Engineer: A loop phenylalanine stands out at this site on DsrE, a sulfur reduction protein from Betaproteobacteria. The target sequence is: MSGHPSLAILMWSADLSAPERLATPFVMAQAALALDATVELYFTARSVQLLTPAAGATPIGFGAERLALGAYLAQSHAAGVRMYACSQALHAAGLRREDLIPACQGLGGSVQFIDRSLDPAWRTLVF

The starting minibinder, 89 residues long, is: SSRLARLLQHVGEIRGPRMPPEARPYAGQAFAAVDRAAERSRGASPEEQARIASELIREVERIAEGAPKELQVEVMKIAMYLRALIYLN

Predicted structure:
């Protein structure tokens, strides 16, 4: 049996228009990290905007666990989450890699995410 | 027992064996904080339980931040686990 599980999360429809819904994928990523999983986050479509420094100031979630998006991202990055942004989605949003937080590992995503989804060692979630 | 106390009852059992030996003093502080929060929550209103949970998470984060740099992530995983338990339940 493989050691620790691996989890790839696609952020596709998540954005700042519904910040109360936005914490769940990050809380699930943190749960996976706390259970020693390898975690990757892939940002495409409107979700690439979540990787900007300005978006990081936005409180997300609800109730007593509202935290800034940037705090969730920083905690995830410090624990080893790798983060990727779709280059076509960035171009459509008028963003360049330099406009993203430094924690973003690289550009690309859709083919690499599909590779994970076809790999029996990986599990996938989509938001 | 309270809802929060039920959520917290297995934290040490799940996280303790995963802690490297060097981190055990800091993990021990965090688990003691978990036990105190569970006790404080008995008979507490849902609003008080939410405050207790939020204070507990912040206390564990402070313990992790006070640990040596190479241990901080391992201790922070306790706070991450607590946040997942509380937020997702």
């Amino acid at each position: 049996m493989s050691g620790h599980p691996s989890l790839a999360i696609l952020m596709w429809s998540a954005d700042l228009s519904a910040p109360e819904r936005l914490a769940t994928p990050f809380v699930m990523a943190q749960a996976a990290l706390a259970l020693d999983a390898t975690v990757e986050l892939y940002f495409t479509a409107r979700s690439v905007q979540l990787l900007t420094p300005a978006a990081g100031a936005t409180p997300i979630g609800f109730g007593a666990e509202r935290l800034a998006l940037g705090a969730y991202l920083a905690q995830s990055h410090a624990a080893g989450v790798r983060m990727y942004a779709c280059s076509q989605a960035l171009h459509a949003a008028g963003l360049r890699r330099e406009d993203l937080i430094p924690a973003c590992q690289g550009l690309g995503g859709s083919v690499q995410f599909i590779d994970r989804s076809l790999d029996p060692a990986w599990r996938t979630l989509v938001f | 027992s309270s809802r929060l106390a039920r959520l917290l009852q297995h934290v040490g059992e799940i996280r303790g064996p995963r802690m490297p030996p060097e981190a055990r003093p800091y993990a021990g502080q965090a688990f003691a904080a978990v036990d105190r929060a569970a006790e404080r929550s008995r008979g507490a209103s849902p609003e008080e339980q939410a405050r207790i949970a939020s204070e507990l998470i912040r206390e564990v984060e402070r313990i992790a931040e006070g640990a040596p740099k190479e241990l901080q992530v391992e201790v922070m995983k306790i706070a991450m686990y607590l946040r997942a338990l509380i937020y997702l339940n």

Analyst: That is the target's Phe62, and the rest of the site is largely helical. Every structure and binding outcome here is a computed estimate, and none has been measured.

Engineer: Is predicted binding impaired by Tyr87→Asp in the binder's fourth helix?

Analyst: Yes, impaired, so the start remains the running best. The tyrosine lies against the target's Ala23, Val27, Phe62 and Glu65, while the variant has no reliable placement. A short carboxylate probably suits neither those nonpolar neighbours nor the glutamate.

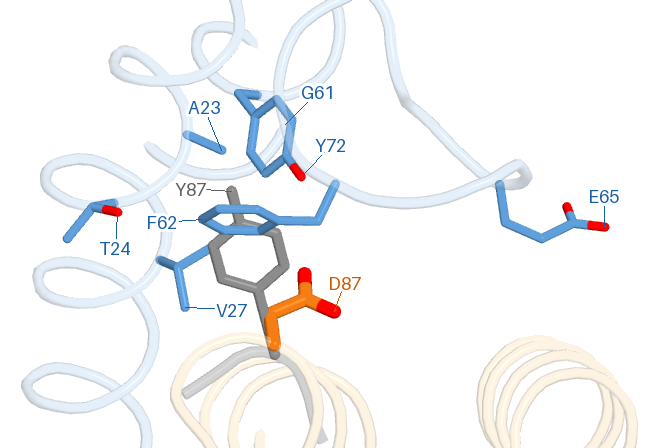
Tyr87→Asp near the target's Val27, Phe62 and Glu65, with the old side chain gray, the new one orange and target residues blue. Only one of the repeated predictions is pictured each time, with dashes for its possible hydrogen bonds; the text follows the consensus of the predictions, so the two can differ.

Engineer: Is Glu61→Met, in the third helix, likely to strengthen binding?

Analyst: Yes, the predicted gain is large, making this the running best. Glutamate only grazes the target's Gln75, whereas methionine packs against it, plausibly because an uncharged chain is easier to bury. The binder's Met76 now meets Gln75 too, and its Arg83 adds a hydrogen bond there and contact with the target's Val27.

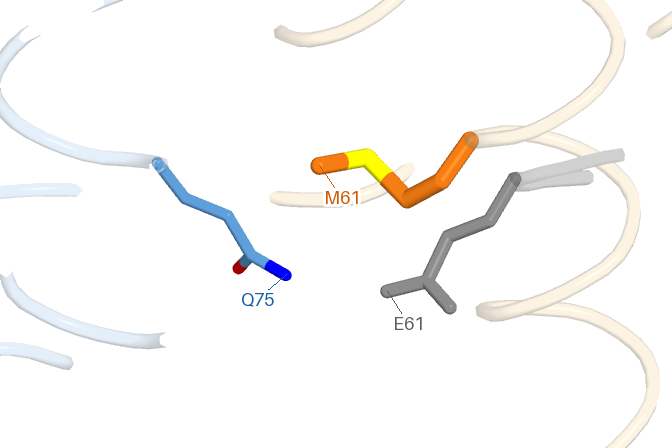
Glu61→Met beside the target's Gln75.

Engineer: True or false: Arg83→Gln/Ala84→Arg strengthens predicted binding.

Analyst: False; it gets much weaker, and we keep the running best. Arg83 rests on the target's Val27 and Tyr72, hydrogen-bonds to Gln30 and Gln75, and forms a salt bridge with Glu65. Ala84 sits against the target's Ala31. The variant finds no dependable binding position. Lost charge pairing or crowding could be responsible, but the edits can't be separated.

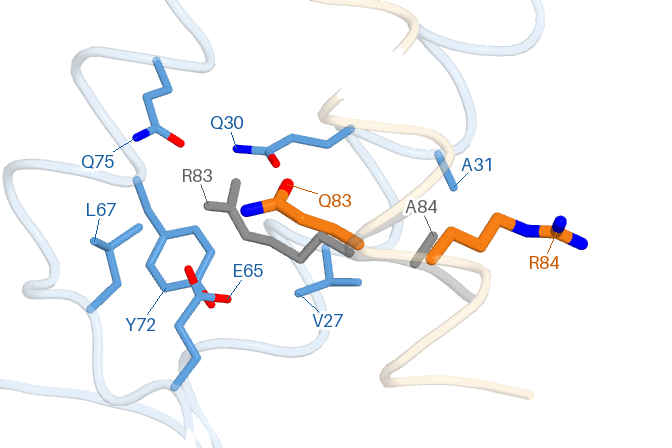
Arg83→Gln/Ala84→Arg, overlaid on the earlier pose, near the target's Ala31, Glu65 and Tyr72.

Engineer: Does Arg18→Thr, in the first helix, impair binding?

Analyst: Yes, predicted binding falls, so arginine stays. It forms a salt bridge with the target's Asp36, which the short, neutral threonine scarcely reaches.

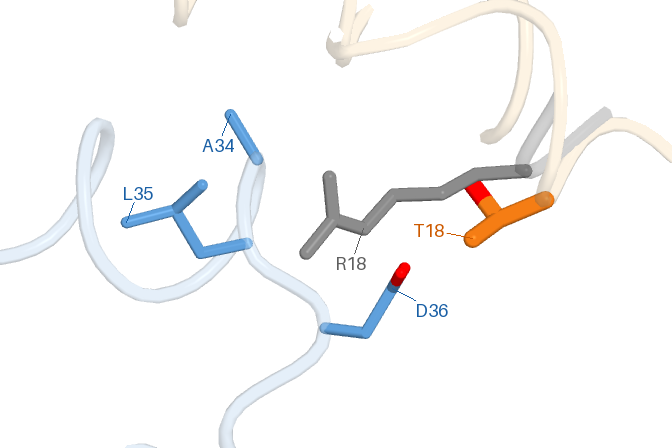
Arg18→Thr beside the target's Leu35 and Asp36.

Engineer: Is Met76→Tyr, in the fourth helix, likely to strengthen binding?

Analyst: No, it is predicted to weaken it greatly, and we drop it. Methionine packs against the target's Gln75, but tyrosine only brushes Ala78. The binder also loses Arg83's salt bridge and Tyr87's hydrogen bond to the target's Phe62 backbone, suggesting that the rigid ring shifts the helix.

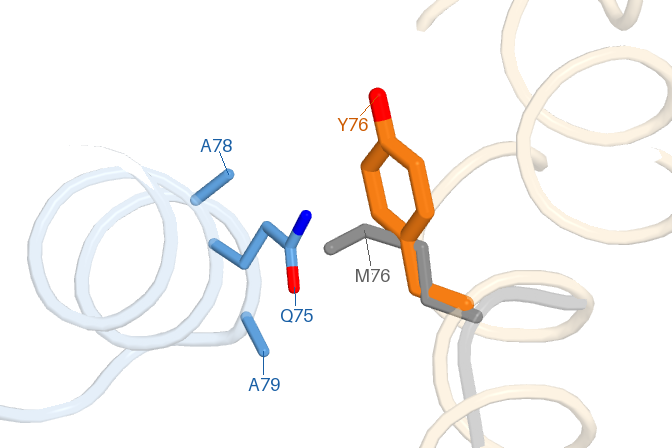
Met76→Tyr near the target's Gln75, Ala78 and Ala79.

Engineer: True or false: Arg83→Val strengthens binding.

Analyst: False; modelled binding is far weaker, and arginine remains. Its network around the target's Gln30, Glu65 and Gln75 gives way to an uncertain pose. This edit comes alone, so the position itself matters, presumably because valine lacks arginine's reach, charge and hydrogen-bond donors.

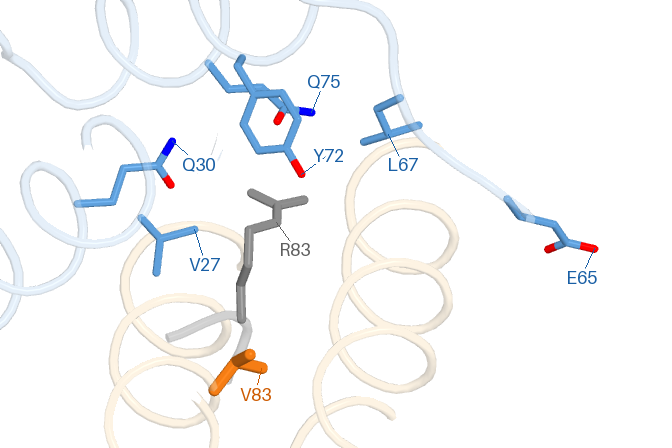
Arg83→Val among the target's Gln30, Glu65, Tyr72 and Gln75.

Engineer: Is binding impaired by Ile14→Glu/Arg15→Tyr in the first helix?

Analyst: Not at all; it's predicted to improve, and both edits enter the running best. Ile14 hardly touches the target's Leu35, and glutamate makes no lasting contact. Tyr15 gives up arginine's salt bridge with the target's Asp36, but keeps the hydrogen bond to Ala34's backbone and adds packing on that residue. That packing may help, though neither edit is isolated.

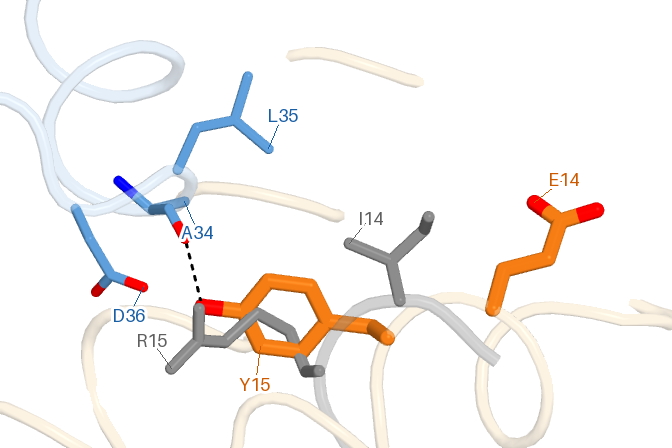
Ile14→Glu/Arg15→Tyr near the target's Ala34, Leu35 and Asp36.

Engineer: Is Tyr15→Gln likely to strengthen binding?

Analyst: No, it probably weakens it in the model, so tyrosine stays. Packing and hydrogen bonding at the target's Ala34 dwindle to a glancing touch, and the binder's Tyr87 leaves the target's Thr24. Being able to hydrogen-bond seems insufficient without the reach to do so here.

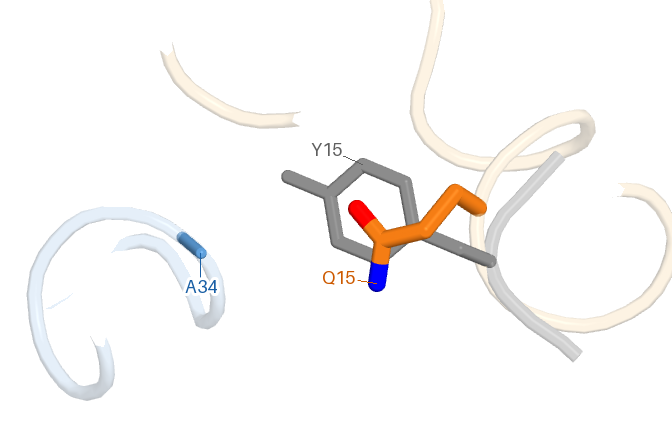
Tyr15→Gln beside the target's Ala34.

Engineer: True or false: Met80→Asn, in the fourth helix, strengthens binding.

Analyst: False; predicted binding drops sharply, and we discard it. Methionine nestles among the target's Gln30, Leu33 and Ala79, while the asparagine variant has no convincing pose. A short polar amide probably leaves this partly hydrophobic space unfilled.

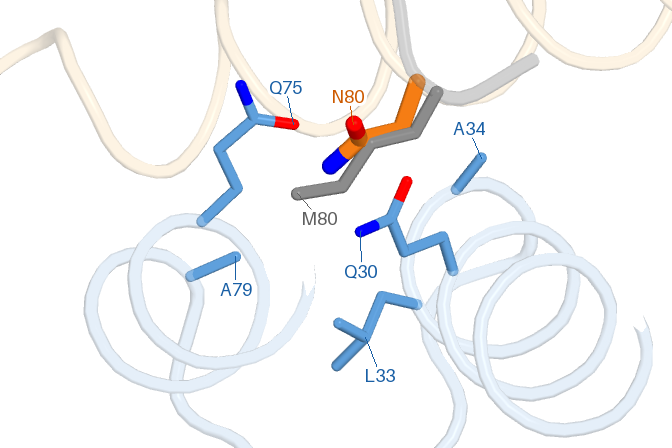
Met80→Asn, overlaid on the earlier pose, among the target's Gln30, Leu33 and Ala79.

Engineer: Is binding impaired by Ala50→Leu in the third helix?

Analyst: Yes, the prediction worsens, so alanine remains. It packs against the target's Ala64, which leucine barely meets despite its size. The binder's Tyr87 also loses the target's Thr24, although a potentially repulsive approach between binder Glu74 and target Asp36 disappears. Perhaps the larger side chain nudges the binder out of place.

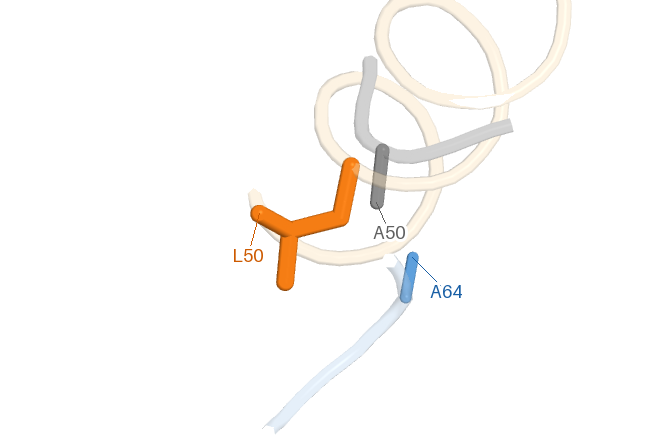
Ala50→Leu beside the target's Ala64.

Engineer: Is Leu88→Ala, at the end of the fourth helix, likely to strengthen binding?

Analyst: No, weaker binding is expected, and we keep leucine. It covers the target's hydrophobic Val27 and Met28, where alanine seems too short to hold any contact. The binder's Lys77 also leaves the target's Leu33, and separating binder Glu74 from target Asp36 doesn't compensate.

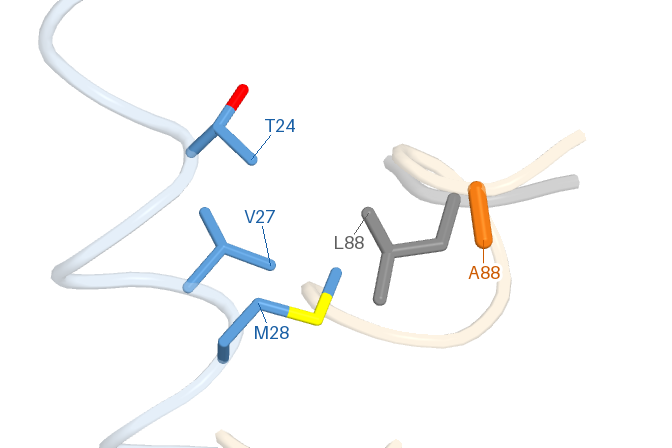
Leu88→Ala near the target's Thr24, Val27 and Met28.

Engineer: True or false: Arg18→Asn/Met80→Arg strengthens binding.

Analyst: False; computed binding is much weaker, so neither edit carries forward. Arg18's contacts with the target's Leu35 and Asp36, and Met80's with Gln30, Leu33 and Ala79, give way to an unreliable placement. Removing a salt bridge and putting charge beside leucine could both hurt, but their shares are unknown.

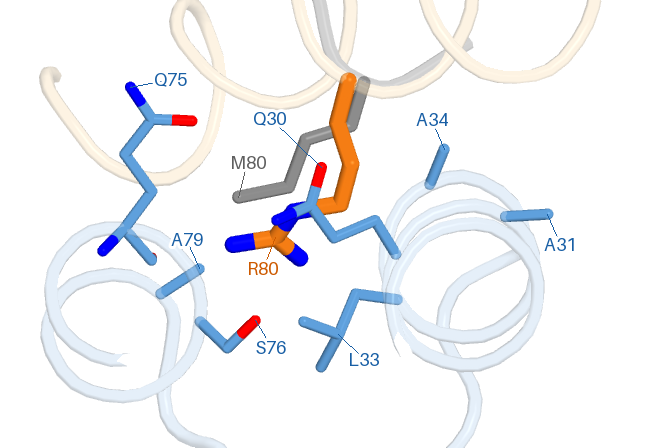
Met80→Arg, overlaid on the earlier pose, among the target's Gln30, Leu33 and Ala79.

Engineer: Is binding impaired by Met80→Phe?

Analyst: No, predicted binding is enhanced, and this becomes the running best. Phenylalanine keeps methionine's contacts with the target's Gln30, Leu33 and Ala79 and also reaches Gln75. The binder's Glu74 no longer lies close to the target's Asp36. The broad nonpolar ring probably fills the space more completely.

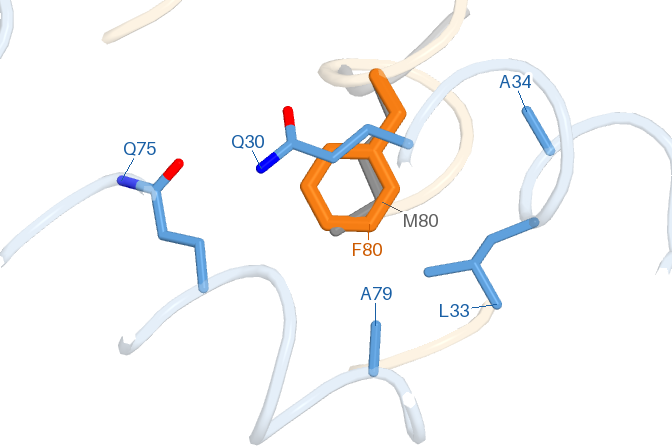
Met80→Phe among the target's Gln30, Leu33, Gln75 and Ala79.

Engineer: Is Tyr15→Leu/Arg18→Phe likely to strengthen binding?

Analyst: No, a large loss is predicted, and we reject the pair. Tyr15 holds the target's Ala34, and Arg18 its Leu35 and Asp36, but neither replacement keeps a steady contact. This edge appears to need polar tips, which both lack, though the loss can't be assigned to either alone.

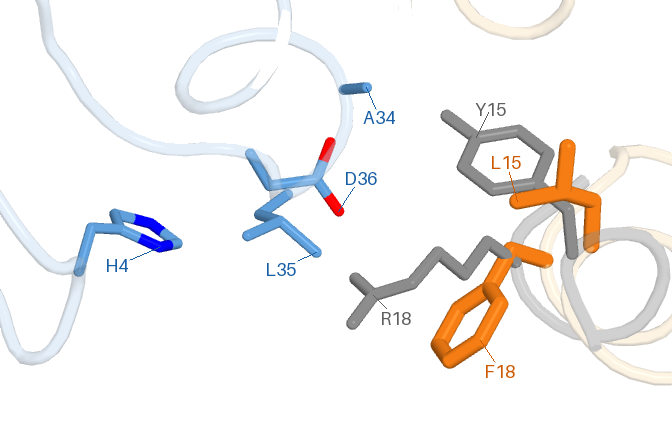
Tyr15→Leu/Arg18→Phe near the target's His4, Ala34, Leu35 and Asp36.

Engineer: True or false: Tyr15→Val/Val73→Leu strengthens binding.

Analyst: False; modelled binding is far poorer, and the running best stands. Valine at 15 loses tyrosine's hold on the target's Ala34, while leucine at 73, in the fourth helix, still packs on Ala79. The binder's Met76 leaves the target's Gln75, and Arg83's salt bridge breaks. The contacts don't reveal which edit causes those wider losses.

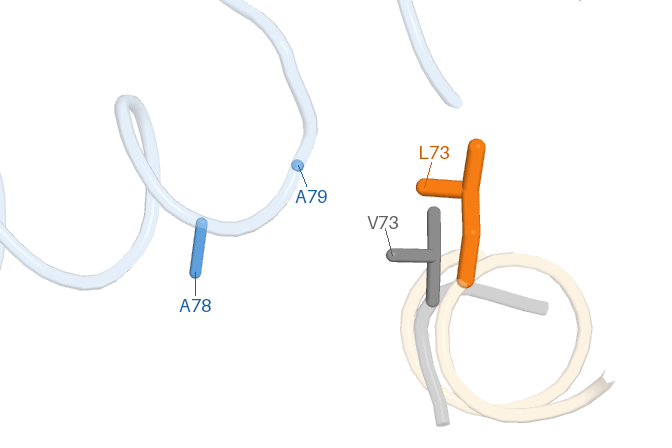
Val73→Leu beside the target's Ala78 and Ala79.

Engineer: Is binding impaired by Lys77→Trp/Tyr87→Phe in the fourth helix?

Analyst: Yes, severely in the prediction, so both are dropped. Lys77 lies along the target's Leu33 and Ala34 and pairs with Asp36. Tyr87 packs on the target's Ala23, Val27 and Gly61–Gly63 loop, hydrogen-bonding to Phe62's backbone. The variant has no trustworthy pose. It lacks both the lysine's charge and the tyrosine's hydroxyl, and either could matter.

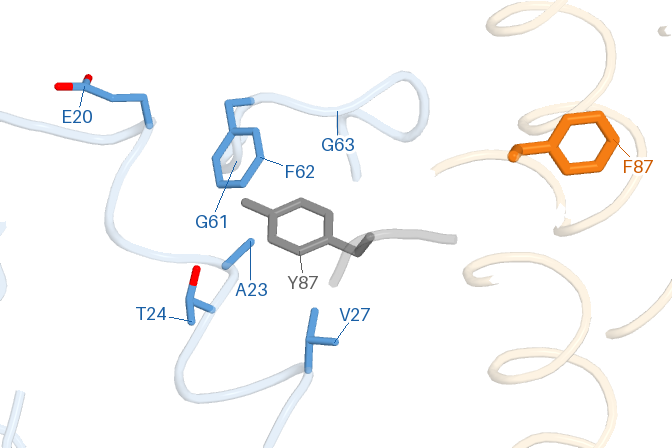
Tyr87→Phe, overlaid on the earlier pose, near the target's Ala23, Val27 and Phe62.

Engineer: Which design is best overall, and what does this target want?

Analyst: The best carries Ile14→Glu/Arg15→Tyr/Glu61→Met/Met80→Phe. It has a confidently modelled interface and far better predicted binding than the start. Its sequence is: SSRLARLLQHVGEEYGPRMPPEARPYAGQAFAAVDRAAERSRGASPEEQARIASELIREVMRIAEGAPKELQVEVMKIAFYLRALIYLN

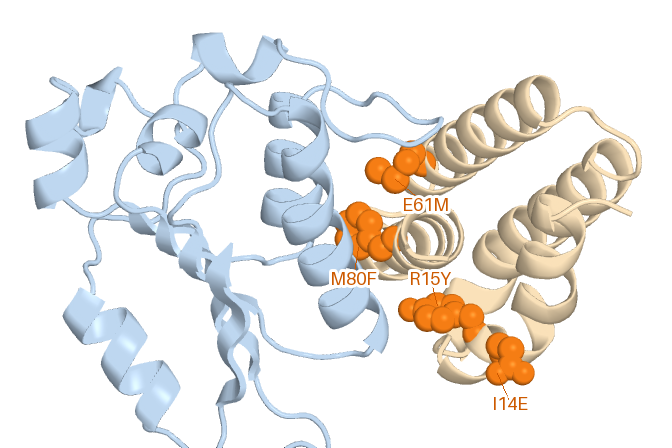
The final complex, with the target pale blue, the binder pale orange and side chains that differ from the start as orange spheres.

Analyst: The predictions favor an interface carried by the binder's fourth helix, with nonpolar packing from Phe80 near the target's Leu33 and Ala79, Leu88 over Val27 and Met28, and flexible methionines at 61 and 76 against Gln75. They favor Arg83 reaching the target's Gln30, Glu65 and Gln75, and Tyr87 against its Phe62 loop. At the edge, they favor Tyr15 on the target's Ala34 and Arg18 paired with Asp36, alongside Lys77, whose role is never isolated. They disfavor shortening these side chains, placing a small polar residue at 80 or an acid at 87, and adding bulk at 50 or 76.